Student: The target is a LuxR family transcriptional regulator from Pseudomonadota: MKWLSSTLVAISLALAGPAYSEPIGHSGLIGKWAVDVSRLPIPAEVRPKSVSVTFAEAEGGRLFTRVEVVDPNGAVLYAESVAELNGTPVVVKGNLEADTAAVSMPAPGVLVMQLSRAGVPGSTRIYTVAADRKSMTETAANFGEDGRPVMRTHQFSRVQ

The starting minibinder is: MTEGLSEYSKIFYNEFEKNLKKFKKTKDPKERERLRGIMLKIFLIIVLFGGPEEVAEEVTKEMLKVMK

Computed backbone of the complex, before any changes:
Amino acid sequence: MKWLSSTLVAISLALAGPAYSEPIGHSGLIGKWAVDVSRLPIPAEVRPKSVSVTFAEAEGGRLFTRVEVVDPNGAVLYAESVAELNGTPVVVKGNLEADTAAVSMPAPGVLVMQLSRAGVPGSTRIYTVAADRKSMTETAANFGEDGRPVMRTHQFSRVQ
Amino acid sequence: MTEGLSEYSKIFYNEFEKNLKKFKKTKDPKERERLRGIMLKIFLIIVLFGGPEEVAEEVTKEMLKVMK
């Protein structure tokens, strides 16, 4: 079979896509996402009322990120940052686990976030938006004390 | 139960234990309420973000006692 006959022109046209590029706006990430807290392995008495992530466009093509946890008593814990998508570290404001983050978007619908606190390496978070743009998987990757890999996932549904 | 925890996770586990000791020592209802709020925040960081779930079981047991 001639490998030129069916694919090269089509591949070129597909790669040319829309001329306008707004990576964050076309990623499917933008909006508010929530965990079904009833599915968390946390006893009801101490379960958060909500766990959510908001992604929004910020000036200059940067990404605004807000993670919010509402505790059983209604108190809000949060983490906010505004970051370029090139891995440049930024300050994380709030009272969750990290004080520094760096983000990149290696593909539409895939965000990689590297976290740390007080110079101590934290987790890597990978956000993957499903094709229907209604669900998102957070994969958290880190290491145990002896270098053993540790990974876990959370499933988010779009709220907005 | 800090064995097997990353340095990152130990930050939060150690802070939880520190506040738990204070909670057990004070009889002042307002101070106990304040400490309960602090511990609940640290607890949620641990169980949502802080590492292997096996380590979180001990903290969960203690948090349930504190909530009572």

Tutor: Every structure and binding outcome here is a prediction from a modeled interface, not a measurement.

Student: What comes of E to M at binder position 7 and F to Y at position 43? E7, in helix 1, touches target V120, while F43, in helix 2, meets target I42 and V46.

Tutor: Computed binding holds steady, so the starting design remains the running best. M7 only grazes V120, and Y43 keeps V46 but leaves I42.

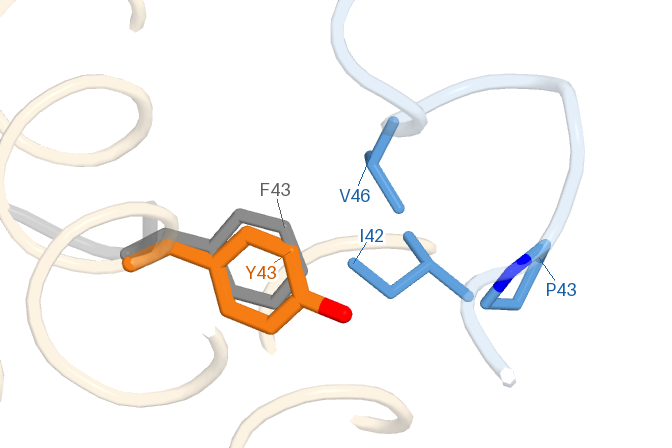
F to Y at position 43 near target I42, P43 and V46, with the old side chain gray, the new one orange and target residues blue. The close-ups each come from a single predicted structure, whose polar contacts are dashed; the text follows the consensus of the predictions, so the two can differ.

Student: Next are Y to F at position 8 and L to K at position 48. Y8 hydrogen-bonds to target E97's backbone and lies against S116, R117 and V120 through G122. L48 touches target L40, V51 and V69, and its backbone binds R152.

Tutor: No real change is predicted, and neither is kept. F8 loses the hydrogen bond but retains most packing. K48 trades nonpolar contacts for a salt bridge with target E97, perhaps offset by the positive R125 nearby.

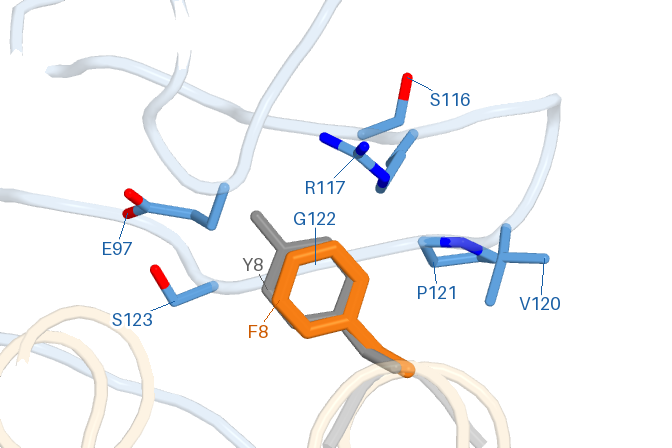
Y to F at position 8, with target E97, R117 and V120.

Student: And I to R at position 45 with L to I at position 64? I45 rests on target L96 and E97; L64, in helix 3, on target P43, E45 and V46.

Tutor: This variant is predicted to diminish binding and is dropped. R45 hydrogen-bonds to the backbone of target N95 and L96, and I64 loses E45. Those bonds may not repay the lost packing, though either replacement could be responsible.

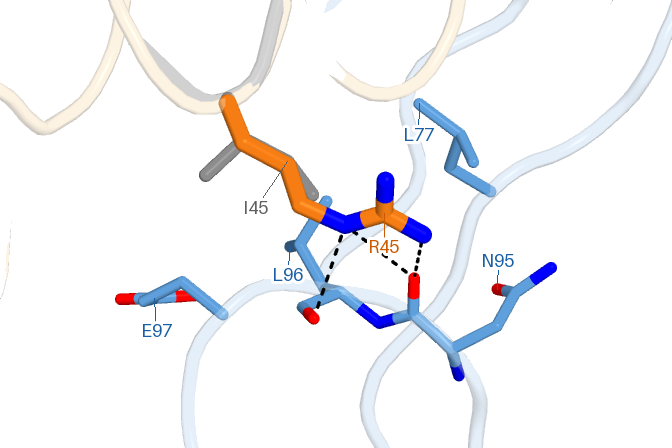
I to R at position 45, with target L77, N95, L96 and E97.

Student: What about the loop replacements L to V at position 5 and E to I at position 53? L5 skims target E145, and E53 has no lasting partner.

Tutor: Predicted binding stays level, and the running best stands. V5 and I53 remain just as peripheral, which probably explains it.

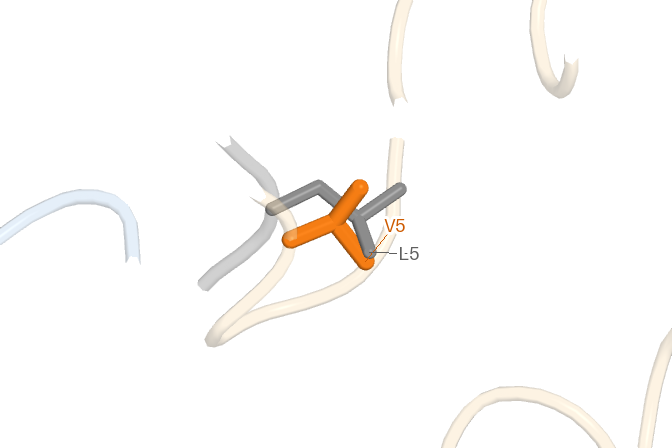
L to V at position 5, with no target residue close enough to draw.

Student: Take L to M at position 40 and L to I at position 48. Binder L40 meets target V46, D71 and P72, while L48 occupies the patch around target V51.

Tutor: There is no predicted gain or loss, so neither stays. M40 keeps the same partners. I48 shifts to target P48 and V69, suggesting the patch accepts different shapes.

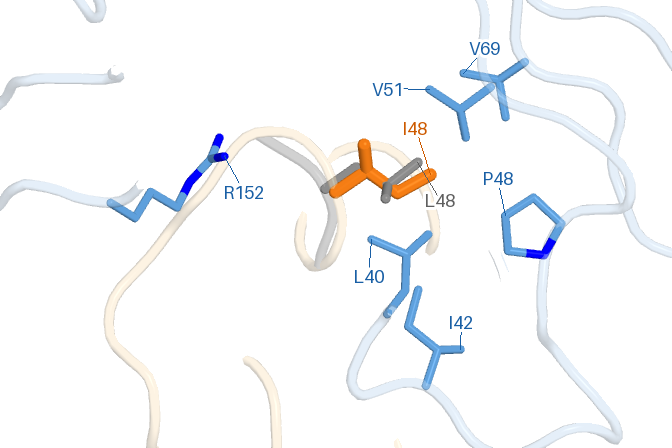
L to I at position 48, with target L40, P48, V51 and V69.

Student: How about Y to F at position 8 with G to P at position 51? Y8 has its ring contacts and bond to target E97; G51, in the loop after helix 2, brushes target R152.

Tutor: Together they are predicted to boost binding, making a new running best. F8 touches target E97, V120 and G122, and P51 reaches N142. The backbones of binder V47 and G50 now hydrogen-bond to target R152. Proline may hold the loop in a useful shape, but neither replacement is tested alone.

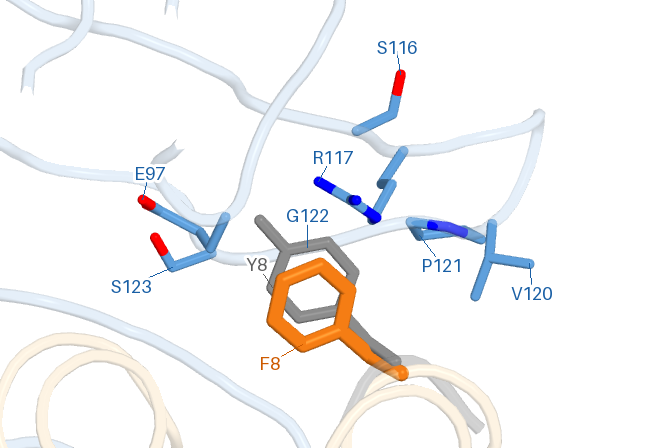
Y to F at position 8, with target E97, V120 and G122.

Student: From there, what of F to L at position 8 and K to S at position 41? F8 has those contacts, and K41 leans on target L77.

Tutor: Computed binding goes down, so both are discarded. L8 touches target R117 and V120 but loses E97 and G122, while S41 still meets L77. Leucine may cover this surface less well than a flat ring, although the shortened position 41 could contribute.

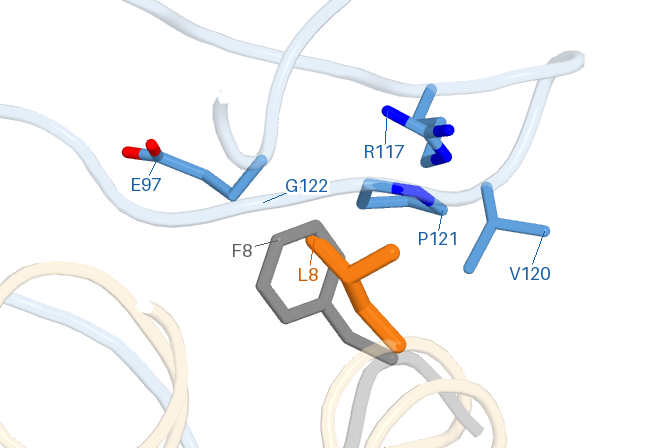
F to L at position 8, with target E97, R117, V120 and G122.

Student: Consider E to N at position 3 and G to Q at position 50. E3 makes no steady contact, and G50's backbone binds target R152.

Tutor: That is a predicted loss, and the running best stands. N3 stays free and Q50 keeps the bond, but binder F49, P51 and P52 lose contacts with target V67, N142 and V150, respectively. P51 picks up V150 instead, so the loop may settle less favorably.

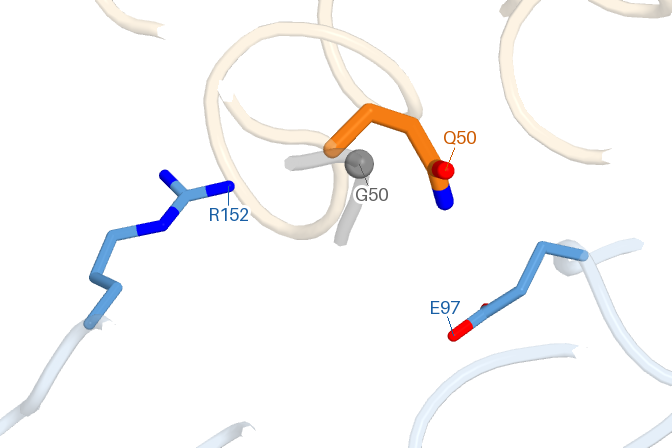
G to Q at position 50, with target E97 and R152.

Student: What about E to A at position 7 and F to Y at position 49? E7 grazes target V120. F49 sits among target V67, V69, L96, E97 and R125, with a backbone bond to R125.

Tutor: Computed binding is essentially unchanged, and neither is adopted. A7 still grazes V120. Y49 loses V67 and that bond, but its ring apparently preserves enough packing.

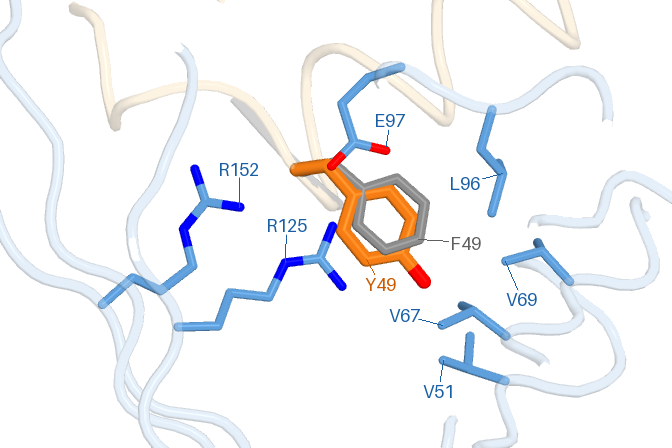
F to Y at position 49, with target V67, V69, L96 and R125.

Student: Now L to M at position 40 and E to K at position 53? Binder L40 touches target V46, D71 and P72, and E53 lies near the likewise negative target E145.

Tutor: The pair is predicted to destabilize the complex and is set aside. M40 keeps its partners, K53 finds none, and binder P52 loses target V150. Methionine was tolerated earlier, so lysine is the likelier cause, though the contacts don't show why.

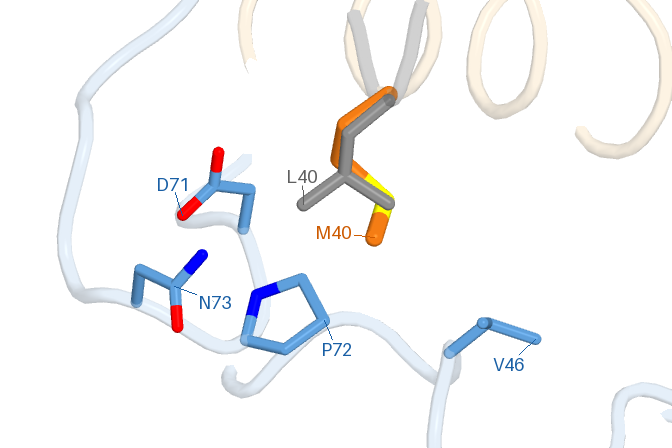
L to M at position 40, with target V46, D71 and P72.

Student: And M to L at position 39 with G to L at position 50? M39, in helix 2, has no regular target contact, while G50 binds target R152 through its backbone.

Tutor: Computed binding goes up, and both enter the new running best. L39 stays off the target and L50 keeps the bond. Binder P51 gains target V150, P52's backbone binds target R148, and F8 reaches target S116. The effect looks indirect, perhaps a better-seated loop, and cannot be assigned to either leucine.

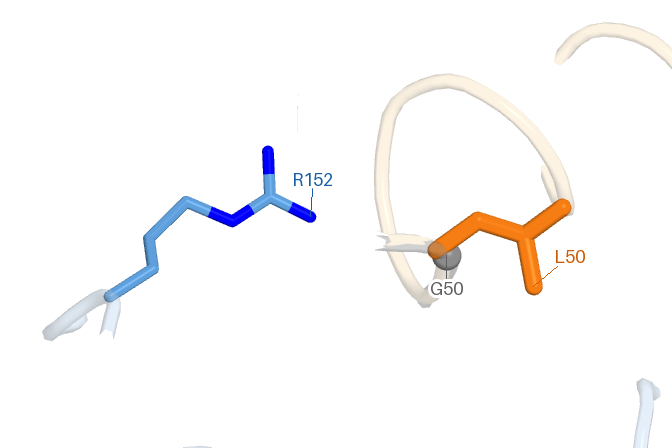
G to L at position 50, with target R152.

Student: What happens with K to R at position 41 and M to A at position 63? K41 touches target L77, and M63, in helix 3, skims target V46.

Tutor: Predicted stability is about the same, so neither carries forward. R41 adds target N95 without evident benefit, and A63 stays marginal.

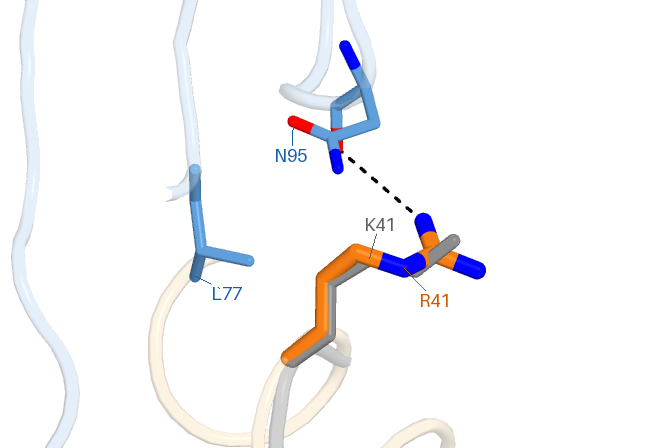
K to R at position 41, with target L77 and N95.

Student: Then F to S at position 8 and F to N at position 12? F8 spans target E97, S116, R117 and V120 through G122. F12, a helical turn away, covers target E97 and R117.

Tutor: The predicted loss is large, and both are rejected. S8 hardly reaches the target, N12 hydrogen-bonds to R117, and binder I11 loses R117. Small polar groups probably cannot replace the broad surface these rings bury together.

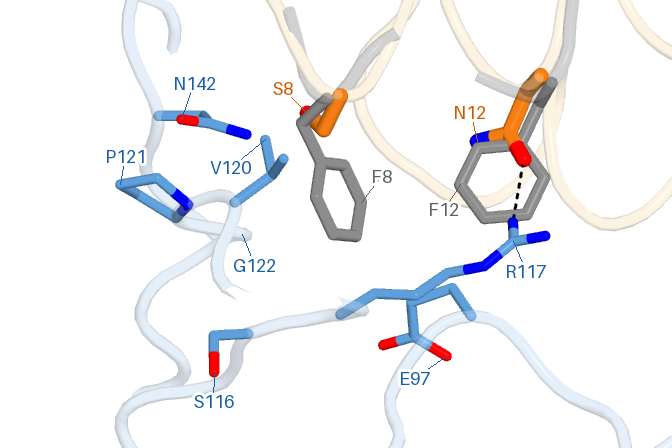
F to S at position 8 and F to N at position 12, with target E97, R117 and V120.

Student: How do L to I at position 50 and P to L at position 51 fare? L50's backbone binds target R152, and P51 nestles against target N142, G144 and V150.

Tutor: They are predicted to diminish binding sharply and are dropped. I50 only brushes N142 and R152. L51 takes over the backbone bond but loses proline's packing, and binder P52 lets go of target R148. Branching near the backbone and losing proline's rigidity could both distort the loop.

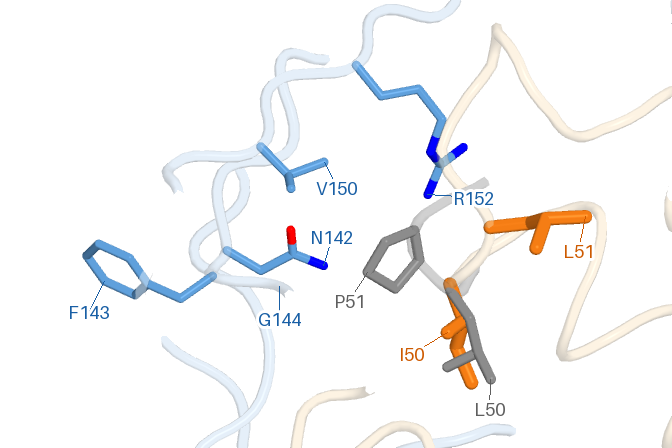
L to I at position 50 and P to L at position 51, with target N142, V150 and R152.

Student: What of E to Q at position 7 and L to M at position 40? E7 grazes target V120, and binder L40 touches target D71 and P72.

Tutor: Computed binding hardly moves, leaving the running best in place. Q7 settles against V120 and M40 adds target V46, but these extra contacts seem to matter little.

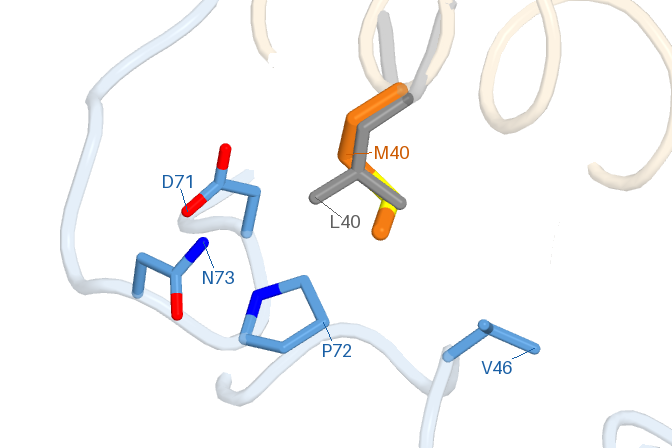
L to M at position 40, with target V46, D71 and P72.

Student: And P to Y at position 51 with P to Q at position 52? P51 meets target N142, G144 and V150. P52 lies against target R152, its backbone bonded to R148.

Tutor: This is predicted to destabilize the complex, so the prolines stay. Y51 hydrogen-bonds to target E138 and touches A140, R152 and H154, but Q52 makes only glancing contacts, and binder V47 loses its bond to R152. The new contacts probably cost the loop its fit.

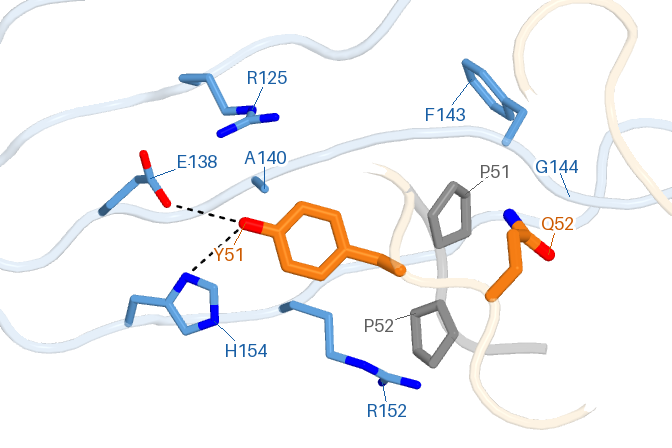
P to Y at position 51 and P to Q at position 52, with target E138, R152 and H154.

Student: How about I to V at position 11 and L to Y at position 48? I11 touches target R117 and V120; L48 touches target V51 and V69 and binds R152 through its backbone.

Tutor: The prediction is a draw, and neither is retained. V11 loses contact. Y48 keeps V51 and R152, leaves V69, reaches target L40 and hydrogen-bonds to H154. A loss and a gain might be canceling.

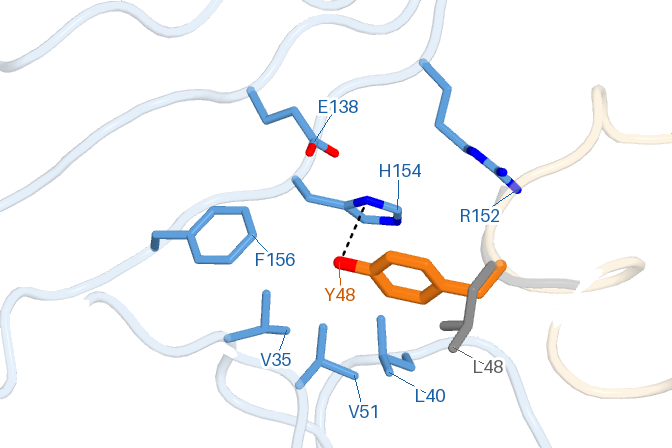
L to Y at position 48, with target L40, V51, R152 and H154.

Student: Take K to R at position 41 with F to E at position 49. K41 leans on target L77, and F49 fills the site lined by target V67, V69, L96, E97 and R125.

Tutor: Computed binding goes down, and the variant is discarded. R41 adds a hydrogen bond to target N95's backbone. E49 forms a salt bridge with R125 but loses the ring's packing and approaches the negative E97. Since R41 was tolerated before, glutamate in this largely nonpolar site is the likelier problem.

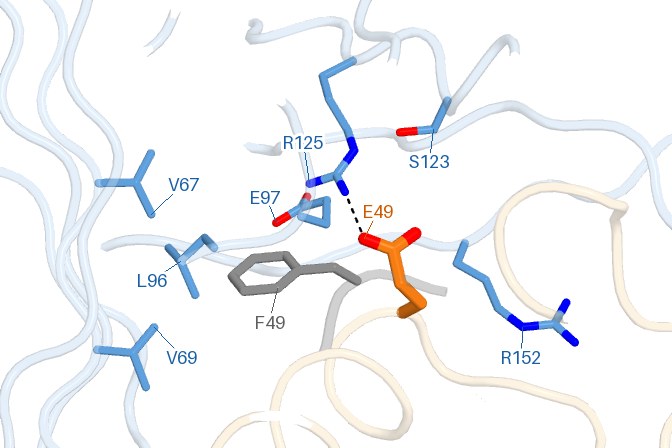
F to E at position 49, with target V69, L96, E97 and R125.

Student: What about F to Y at position 43 and E to S at position 53? F43 touches target I42 and V46. E53 now lies against target G144 and the like-charged E145, bonding to E145's backbone and forming a salt bridge with R148.

Tutor: Predicted binding is much the same, so neither is kept. Y43 again leaves I42, and S53 hydrogen-bonds to E145. Relief from repulsion may balance the lost salt bridge.

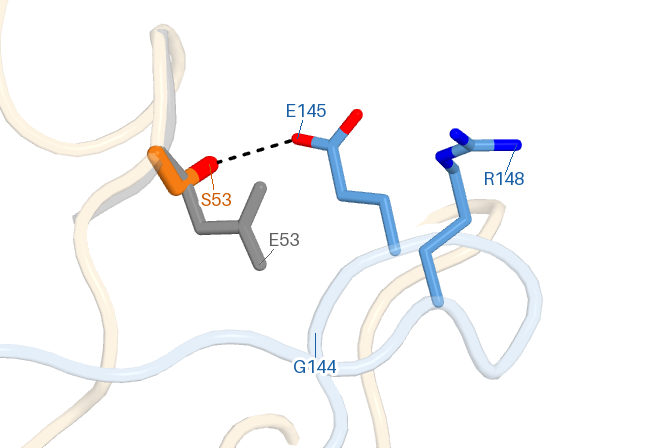
E to S at position 53, with target G144, E145 and R148.

Student: Which design is best overall?

Tutor: The one carrying Y to F at position 8, M to L at position 39, G to L at position 50 and G to P at position 51. It shows a large predicted gain over the start, with a confidently modeled interface: MTEGLSEFSKIFYNEFEKNLKKFKKTKDPKERERLRGILLKIFLIIVLFLPPEEVAEEVTKEMLKVMK

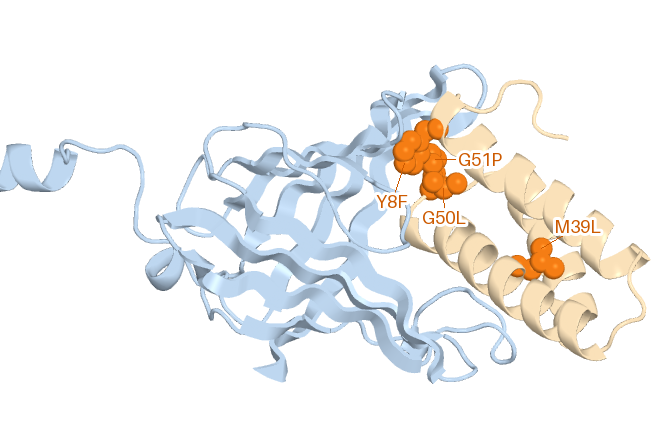
The final complex, with the target pale blue, the binder pale orange and side chains that differ from the start as orange spheres.

Student: So what does this target want from a binder?

Tutor: The predictions favor aromatic rings at binder positions 8 and 12, against target E97, R117 and their neighbors, and at 49, against target V69 and L96. They favor nonpolar packing along helix 2, including I45, followed by a loop of L50, P51 and P52 that presents its backbone to target R152 and R148. Binder positions 7, 40, 43 and 48 appear more tolerant.

Because the replacements come in pairs, individual blame is uncertain. Still, the predictions argue against shrinking the helix 1 rings, putting charges at 45 or 49, using lysine at 53, or disturbing the proline loop, even when a new hydrogen bond or salt bridge is on offer.